# Mutating a minibinder against a PilZ domain protein

How does a small helical protein grip a surface where greasy side chains lie among charged ones? It has to cover the nonpolar parts while accommodating the charges nearby. That is the problem posed by this site on a PilZ domain-containing protein from Rhizobiaceae. Every structure and outcome here comes from a computer model, and none is confirmed by experiment.

Target sequence: MQNGKSRHYLAQFYGANDNPQIRLRKANLVARAVYPTAGVKSFASIQVRIVGLHENGATIQSSAIDFLPDHFYLCLGENEIFFTCAKINVLKAEMVVSFSRPEDTFFIETLAKIGLPLATLKRMRGLCPPVIQARMTQNHRRG

Starting binder, 65 residues: DEESERIIEFVLELAKRNPGRALKLLAVYFEQKLEEAGGNRRLRRRIIRAKRAAFRRYFRWLRRR

Folding the sequences together gives this model.
């Protein structure tokens, strides 16, 4: 059995819309997915790429997508812009998420127009795993 | 360049609705352009100049509100 993509989820916000993909804007934004561990005493993060944007959610990609819990923050920059996200479904290395609050349409459209070049993505791929992962291992024993 | 000017115009329009978010988006945009440039000093100087110009336009607009 396969989980379908959350095309159904996004469609529920449009009701009579024949093609909800018209409302999902193509995006190319490198971001961090940040989530608490060990009862919120520590945090972990993974790098993701936002490939689709909607006022009520997004589609993201990462080779580490399976590490994400049901709830996490999606952060641009040094936590300057963030979204509170809930996992809707995962297919291969792509996840559909919902935002806890609808985002402004103009903000979403602006964000989708701001692209991150592939060179930026290569640069972030050269980074070591975050120090948070090492802290998470130490703090996990303490609960 | 022409793409950067268009993006800055979109962000300045966003500032009419949400100036705090617009400011943060400008910062994120230029931070990522600088990361893309890496150690290329000529490109970094161009990006820094564009960043300063964009922030001047943002704060000039904000003061006019």
């Amino acid at each position: 059995m396969q989980n379908g993509k959350s095309r159904h989820y996004l469609a529920q916000f449009y009701g009579a819309n024949d093609n909800p993909q018209i409302r999902l804007r193509k995006a190319n934004l490198v971001a961090r997915a940040v989530y608490p561990t060990a009862g919120v005493k520590s945090f972990a993060s993974i790098q993701v790429r936002i490939v689709g944007l909607h006022e009520n959610g997004a589609t993201i990609q990462s080779s580490a997508i399976d590490f994400l819990p049901d709830h996490f923050y999606l952060c641009l920059g040094e936590n300057e812009i963030f979204f509170t996200c809930a996992k809707i479904n995962v297919l291969k290395a792509e996840m559909v998420v919902s935002f806890s609050r609808p985002e402004d349409t103009f903000f979403i459209e602006t964000l989708a127009k701001i692209g991150l070049p592939l060179a930026t993505l290569k640069r972030m791929r050269g980074l070591c795993p975050p120090v948070i992962q090492a802290r998470m291992t130490q703090n996990h024993r303490r609960g | 360049d022409e793409e950067s000017e268009r993006i800055i115009e979109f962000v300045l329009e966003l500032a009419k609705r949400n100036p705090g978010r617009a400011l943060k988006l400008l910062a994120v945009y230029f931070e990522q352009k600088l990361e893309e440039a890496g150690g290329n000093r000529r490109l970094r100087r161009r990006i820094i100049r564009a960043k300063r110009a964009a922030f001047r336009r943002y704060f000039r607009w904000l003061r006019r509100r």

The binder meets the target with its first two helices. Each variant carries one binder mutation and is compared with the reference, the best design up to that point.

## Leu25Trp

Leu25, in the binder's second helix, rests against the target's Ile81, Phe107, Thr110 and Ile114. Would Leu25Trp be expected to mature affinity?

No, it erodes predicted affinity. Tryptophan hydrogen-bonds to the backbone of Thr110 and still touches Ile114, but loses Ile81 and Phe107 as the binder moves. The ring is probably too bulky for this spot.

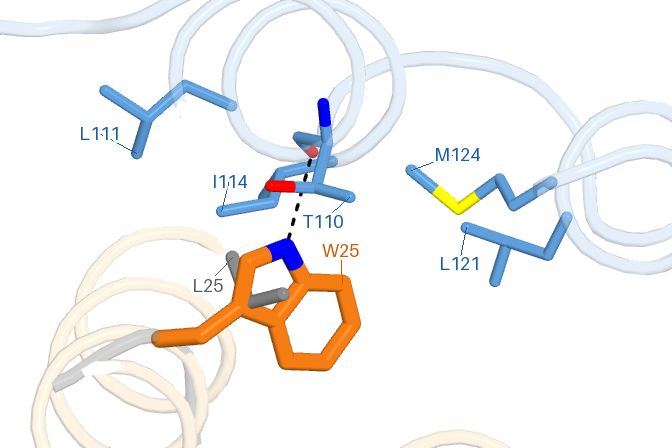
Leu25Trp near target Thr110, Leu111 and Ile114, with the old binder overlaid on the new pose, the old side chain gray, the new one orange and target residues blue. Throughout, dashed lines are the polar contacts of just the one model drawn; only those that persist from model to model count as bonds in the text.

## Glu13Val

Glu13, in the first helix, lies against the target's Phe106. Does Glu13Val raise predicted binding?

It doesn't; binding is about flat in the model. Valine makes no lasting contact with the target, and the binder resettles, trading some contacts for others. The starting design is still the reference.

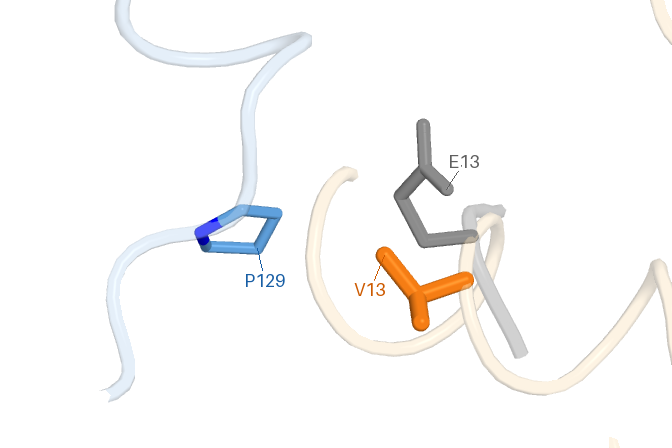
Glu13Val near target Pro129, with the old binder overlaid on the new pose.

## Lys24Gln

Lys24, in the second helix, touches the target's Glu80 and Ile81. Is the Lys24Gln variant predicted to bind less or more avidly than the reference?

More avidly, by the prediction. Glutamine keeps the Ile81 contact and hydrogen-bonds to the backbone of Glu80. A lysine beside a glutamate looks attractive, but this one forms no salt bridge, and a neutral amide seems to use the position better. The variant becomes the reference.

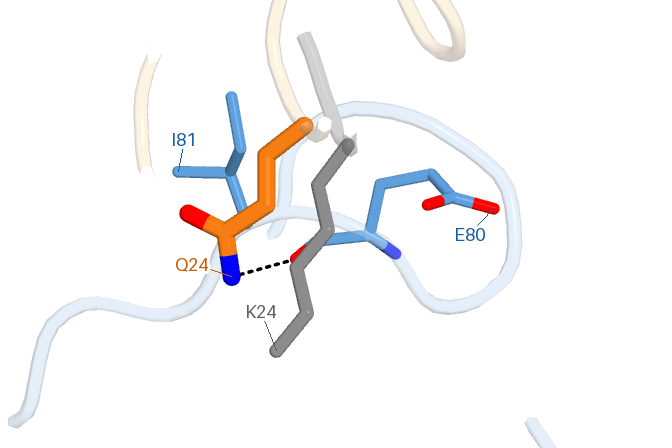
Lys24Gln beside target Glu80 and Ile81.

## Glu31Asp

The binder's Glu31 hydrogen-bonds to the backbone of target Glu78, close to the negative charges of Glu78 and Glu80. How does predicted affinity change with Glu31Asp?

It falls. Aspartate, one carbon shorter, loses the hydrogen bond yet stays near Glu80. It likely keeps some repulsion without the compensating bond.

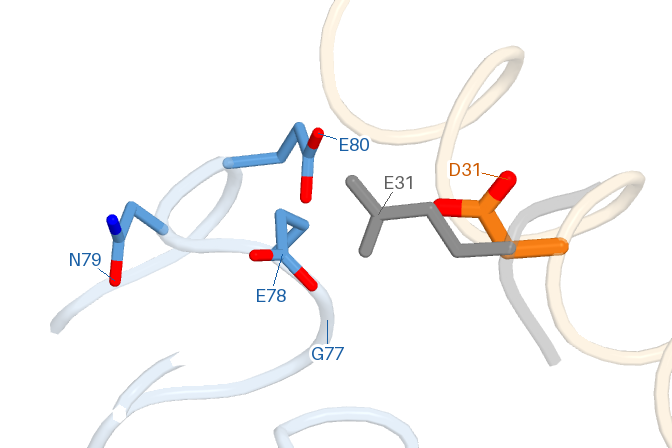
Glu31Asp beside target Gly77, Glu78, Asn79 and Glu80.

## Ile7His

Ile7, early in the first helix, leans on the target's Ile114. Suppose we introduce Ile7His: what happens to modelled binding?

Modelled binding increases greatly. Histidine still touches Ile114, while the binder's Leu25 exchanges Ile81 and Phe107 for target Leu111. These small changes do not explain so large a gain, though a partly polar ring may suit the edge of a nonpolar patch. His7 joins Gln24 in the reference.

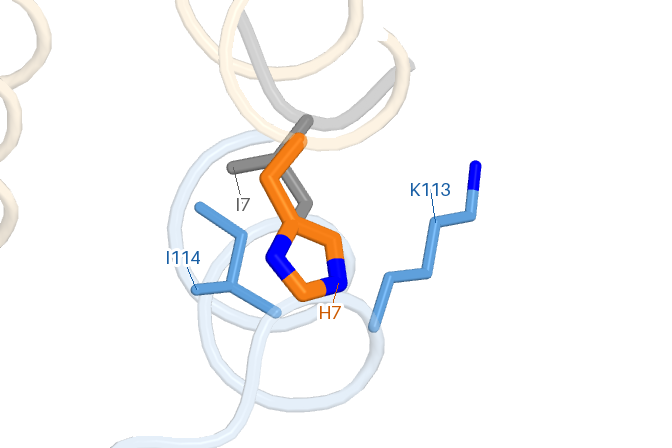
Ile7His beside target Lys113 and Ile114.

## Glu13Ser

In this reference, the binder's Glu13 has no persistent contact with the target. Does Glu13Ser push predicted affinity up or down?

Down, and by a lot. Serine makes no contact either, but the binder repositions: His7 leaves target Ile114, and Leu14 leaves target Phe106 and Phe107. The effect appears indirect, perhaps through the placement of the first helix.

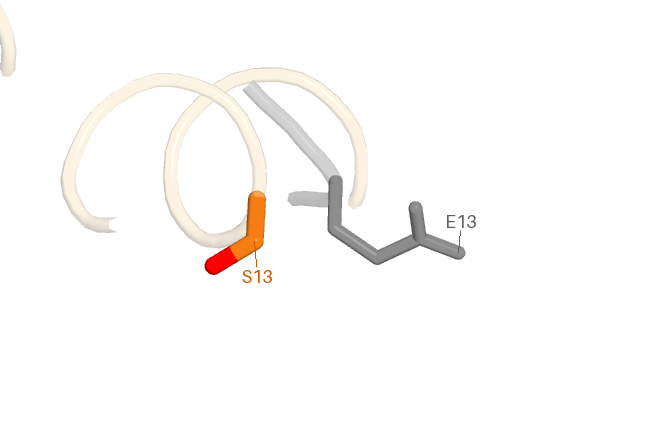
Glu13Ser, with the old binder overlaid on the new pose and no target residue close enough to draw.

## Asn18Ile

Asn18, in the loop between the two binder helices, only grazes the target's Asp104. Would Asn18Ile count as affinity-maturing in the model?

No, predicted affinity erodes sharply. Isoleucine reaches target Phe106 and Thr110, and the binder sits differently. Those added contacts do not explain the loss. Asparagine readily adopts turn geometries that isoleucine resists, so the loop itself may suffer.

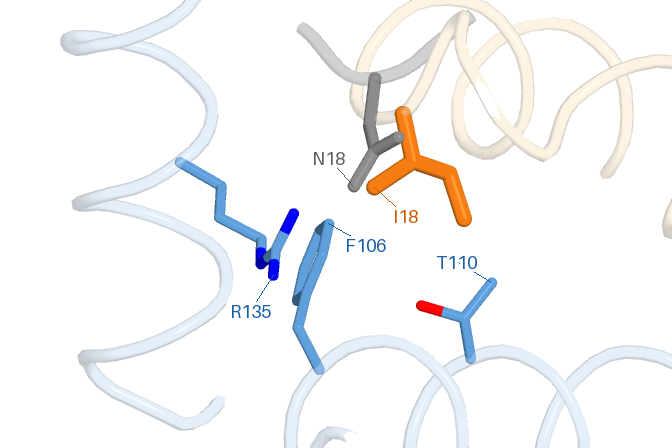
Asn18Ile near target Phe106, Thr110 and Arg135, with the old binder overlaid on the new pose.

## Glu13Thr

The binder's Glu13 still has no regular partner on the target. Does Glu13Thr raise computed binding?

It doesn't; it lowers it steeply. Threonine also finds no partner. Binder His7 moves from target Ile114 to Leu118, and binder Leu14 again loses both phenylalanines. Weaker helix formation is a tempting explanation, but valine is also a poor helix former and is tolerated, albeit in the starting design. The cause remains uncertain.

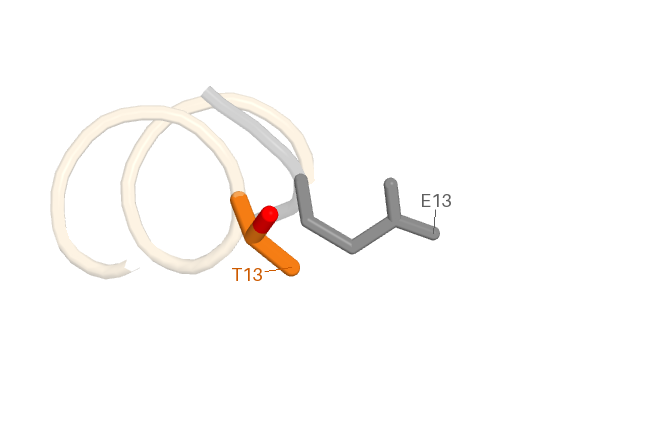
Glu13Thr, with the old binder overlaid on the new pose and no target residue close enough to draw.

## Arg17Met

Arg17, at the end of the first helix, lies against the target's Phe106. Should we expect the Arg17Met variant to bind less or more avidly than the reference?

Less avidly, the model says. Methionine keeps the Phe106 contact, but the binder slides, taking its Leu14 off Phe106 and Phe107 and its His7 off Ile114. Arginine may help position the helix in a way that nonpolar contact alone cannot.

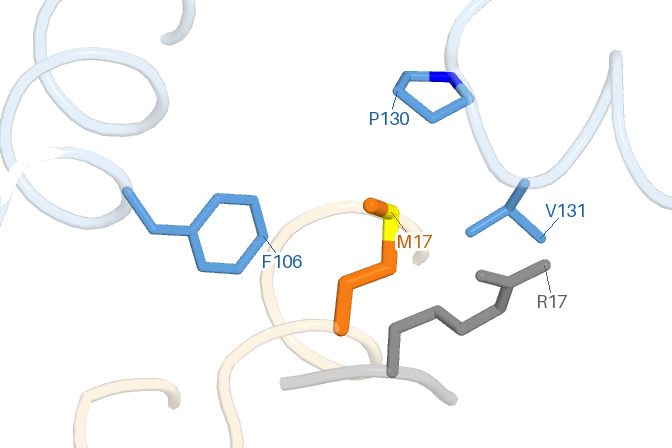
Arg17Met near target Phe106, Pro130 and Val131, with the old binder overlaid on the new pose.

## Gln32Trp

Gln32, in the second helix, touches the target's Leu116. What change in predicted affinity follows from Gln32Trp?

It holds roughly steady. Tryptophan keeps Leu116 and adds target Leu29. There seems to be room for a large ring, but no clear reward, so the reference keeps glutamine.

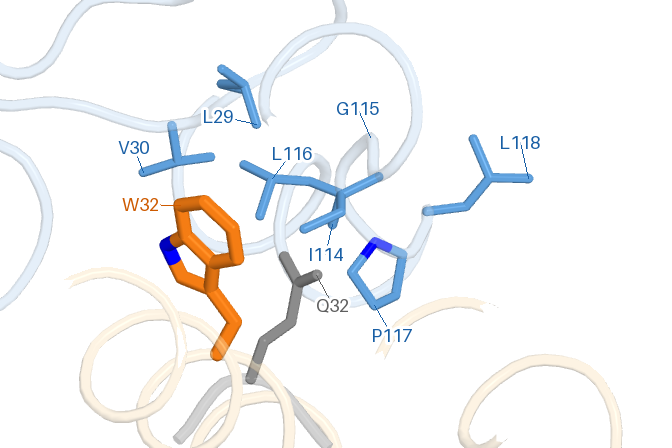
Gln32Trp beside target Leu29, Val30, Leu116 and Pro117.

## Val11Glu

Val11, in the first helix, just brushes the target's Thr110 and Ile114. If we introduce Val11Glu, what happens to predicted binding?

It decreases sharply, and the model cannot place the binder with confidence, so new contacts are unknown. Plausibly, a carboxylate would have to shed water against a largely nonpolar surface.

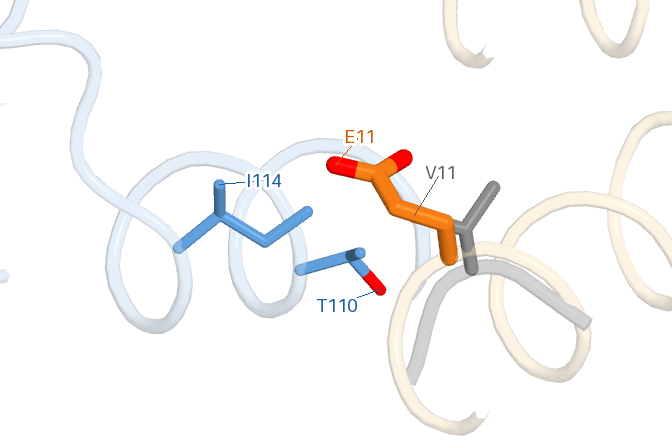
Val11Glu near target Thr110 and Ile114, with the variant overlaid on the earlier design's pose.

## Arg21Asn

Arg21, early in the second helix, forms a salt bridge with the target's Glu103 and rests on Phe107. Which way does Arg21Asn push modelled affinity?

Far down. Asparagine still touches Phe107 but loses the salt bridge. The binder shifts, giving up contacts with target Glu80, Lys113 and Ile114, which suggests that the charge pair anchors the wider interface.

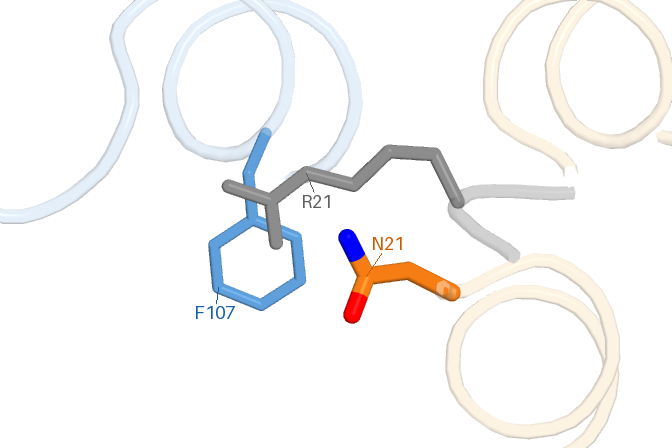
Arg21Asn beside target Phe107, with the old binder overlaid on the new pose.

## Tyr29Leu

The binder's Tyr29 makes only glancing contact with target Ile114 and Leu116. Would Tyr29Leu be predicted to mature affinity?

No, predicted affinity stays about flat. Leucine just skims Ile114, so neither side chain seems to contribute much. Tyrosine stays.

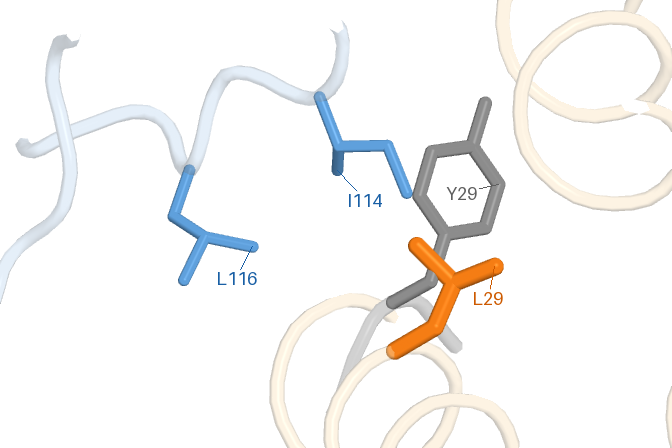
Tyr29Leu near target Ile114 and Leu116.

## Arg21Ile

The binder's Arg21 engages both Glu103 and Phe107 on the target. Does Arg21Ile raise binding in the model?

It doesn't; predicted binding drops heavily, and no reliable placement emerges. Isoleucine could in principle suit a phenylalanine, but it presumably cannot make up for the missing bridge to Glu103.

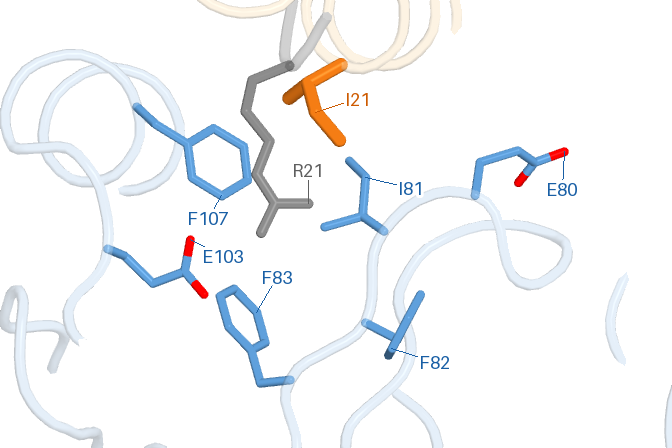
Arg21Ile near target Ile81, Glu103 and Phe107.

## Arg21Glu

Arg21Glu reverses the charge of the binder residue that pairs with target Glu103 and touches Phe107. Is this variant predicted to bind less or more avidly than the reference?

Far less avidly in the model, again with no trustworthy pose. Glutamate might repel Glu103, but the neutral replacements also fare badly. Losing arginine's positive charge and reach is the likelier common cause.

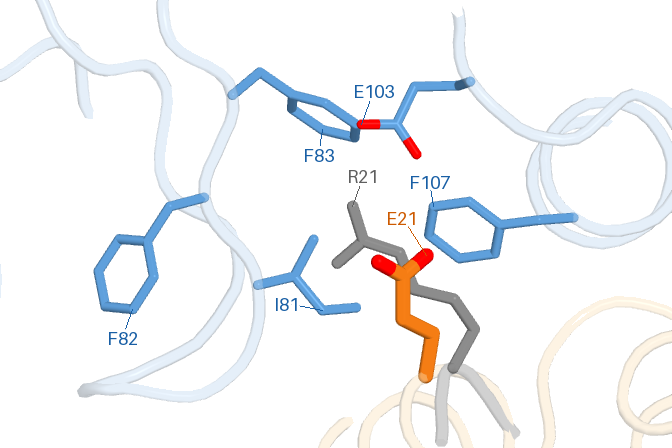
Arg21Glu near target Glu103 and Phe107, with the variant overlaid on the earlier design's pose.

## Leu25Val

The binder's Leu25 now touches target Thr110, Leu111 and Ile114. How does predicted affinity respond to Leu25Val?

It rises. Valine contacts Phe107 and Ile114. Meanwhile, the binder's Glu31 loses its hydrogen bond to target Glu78 but escapes the nearby charge of target Glu80. Together with the tryptophan result, this suggests that a compact side chain lets the helix seat better. The variant becomes the reference.

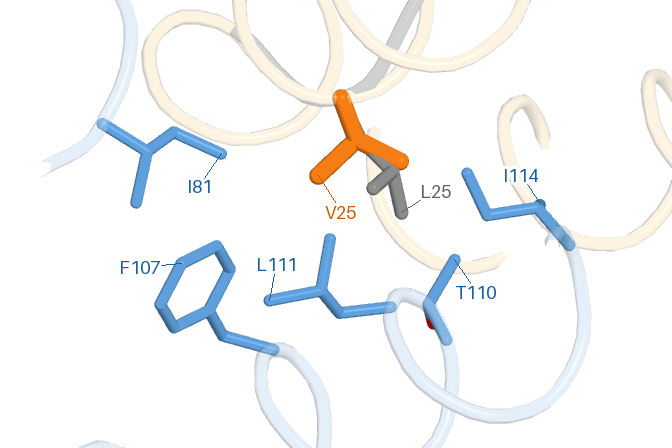
Leu25Val near target Ile81, Phe107 and Ile114, with the old binder overlaid on the new pose.

## The resulting design

The best design overall carries Ile7His, Lys24Gln and Leu25Val. Its predicted binding is far better than that of the starting binder, and its interface is modelled with confidence.

Final sequence: DEESERHIEFVLELAKRNPGRALQVLAVYFEQKLEEAGGNRRLRRRIIRAKRAAFRRYFRWLRRR

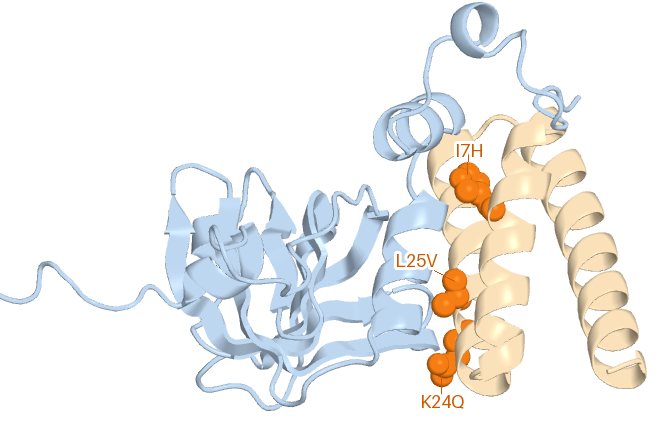
The whole final complex, with the target pale blue, the binder pale orange and the side chains that differ from the start as orange spheres.

## What this target wants from a binder

The predictions favor nonpolar cover for the target's Phe106, Phe107, Thr110 and Ile114, supplied by binder Leu14 and a compact Val25, with binder Val28 covering target Leu76 and Ile81. They also favor arginine at binder position 21, to bridge to target Glu103, and at 17, beside target Phe106.

Around this core, they favor polar side chains that reach the target's backbone. In the final model, binder Gln24 hydrogen-bonds to Glu80, and binder His7 to Leu116 while touching Ile114. Binder positions 29 and 32 tolerate the replacements tried, without clear gain.

On the binder, the predictions argue against great bulk at 25, a negative charge at 11, aspartate at 31 and the replacements tried for Arg17 and Arg21. They also disfavor isoleucine at 18 and serine or threonine at 13, so even positions with little direct contact deserve care.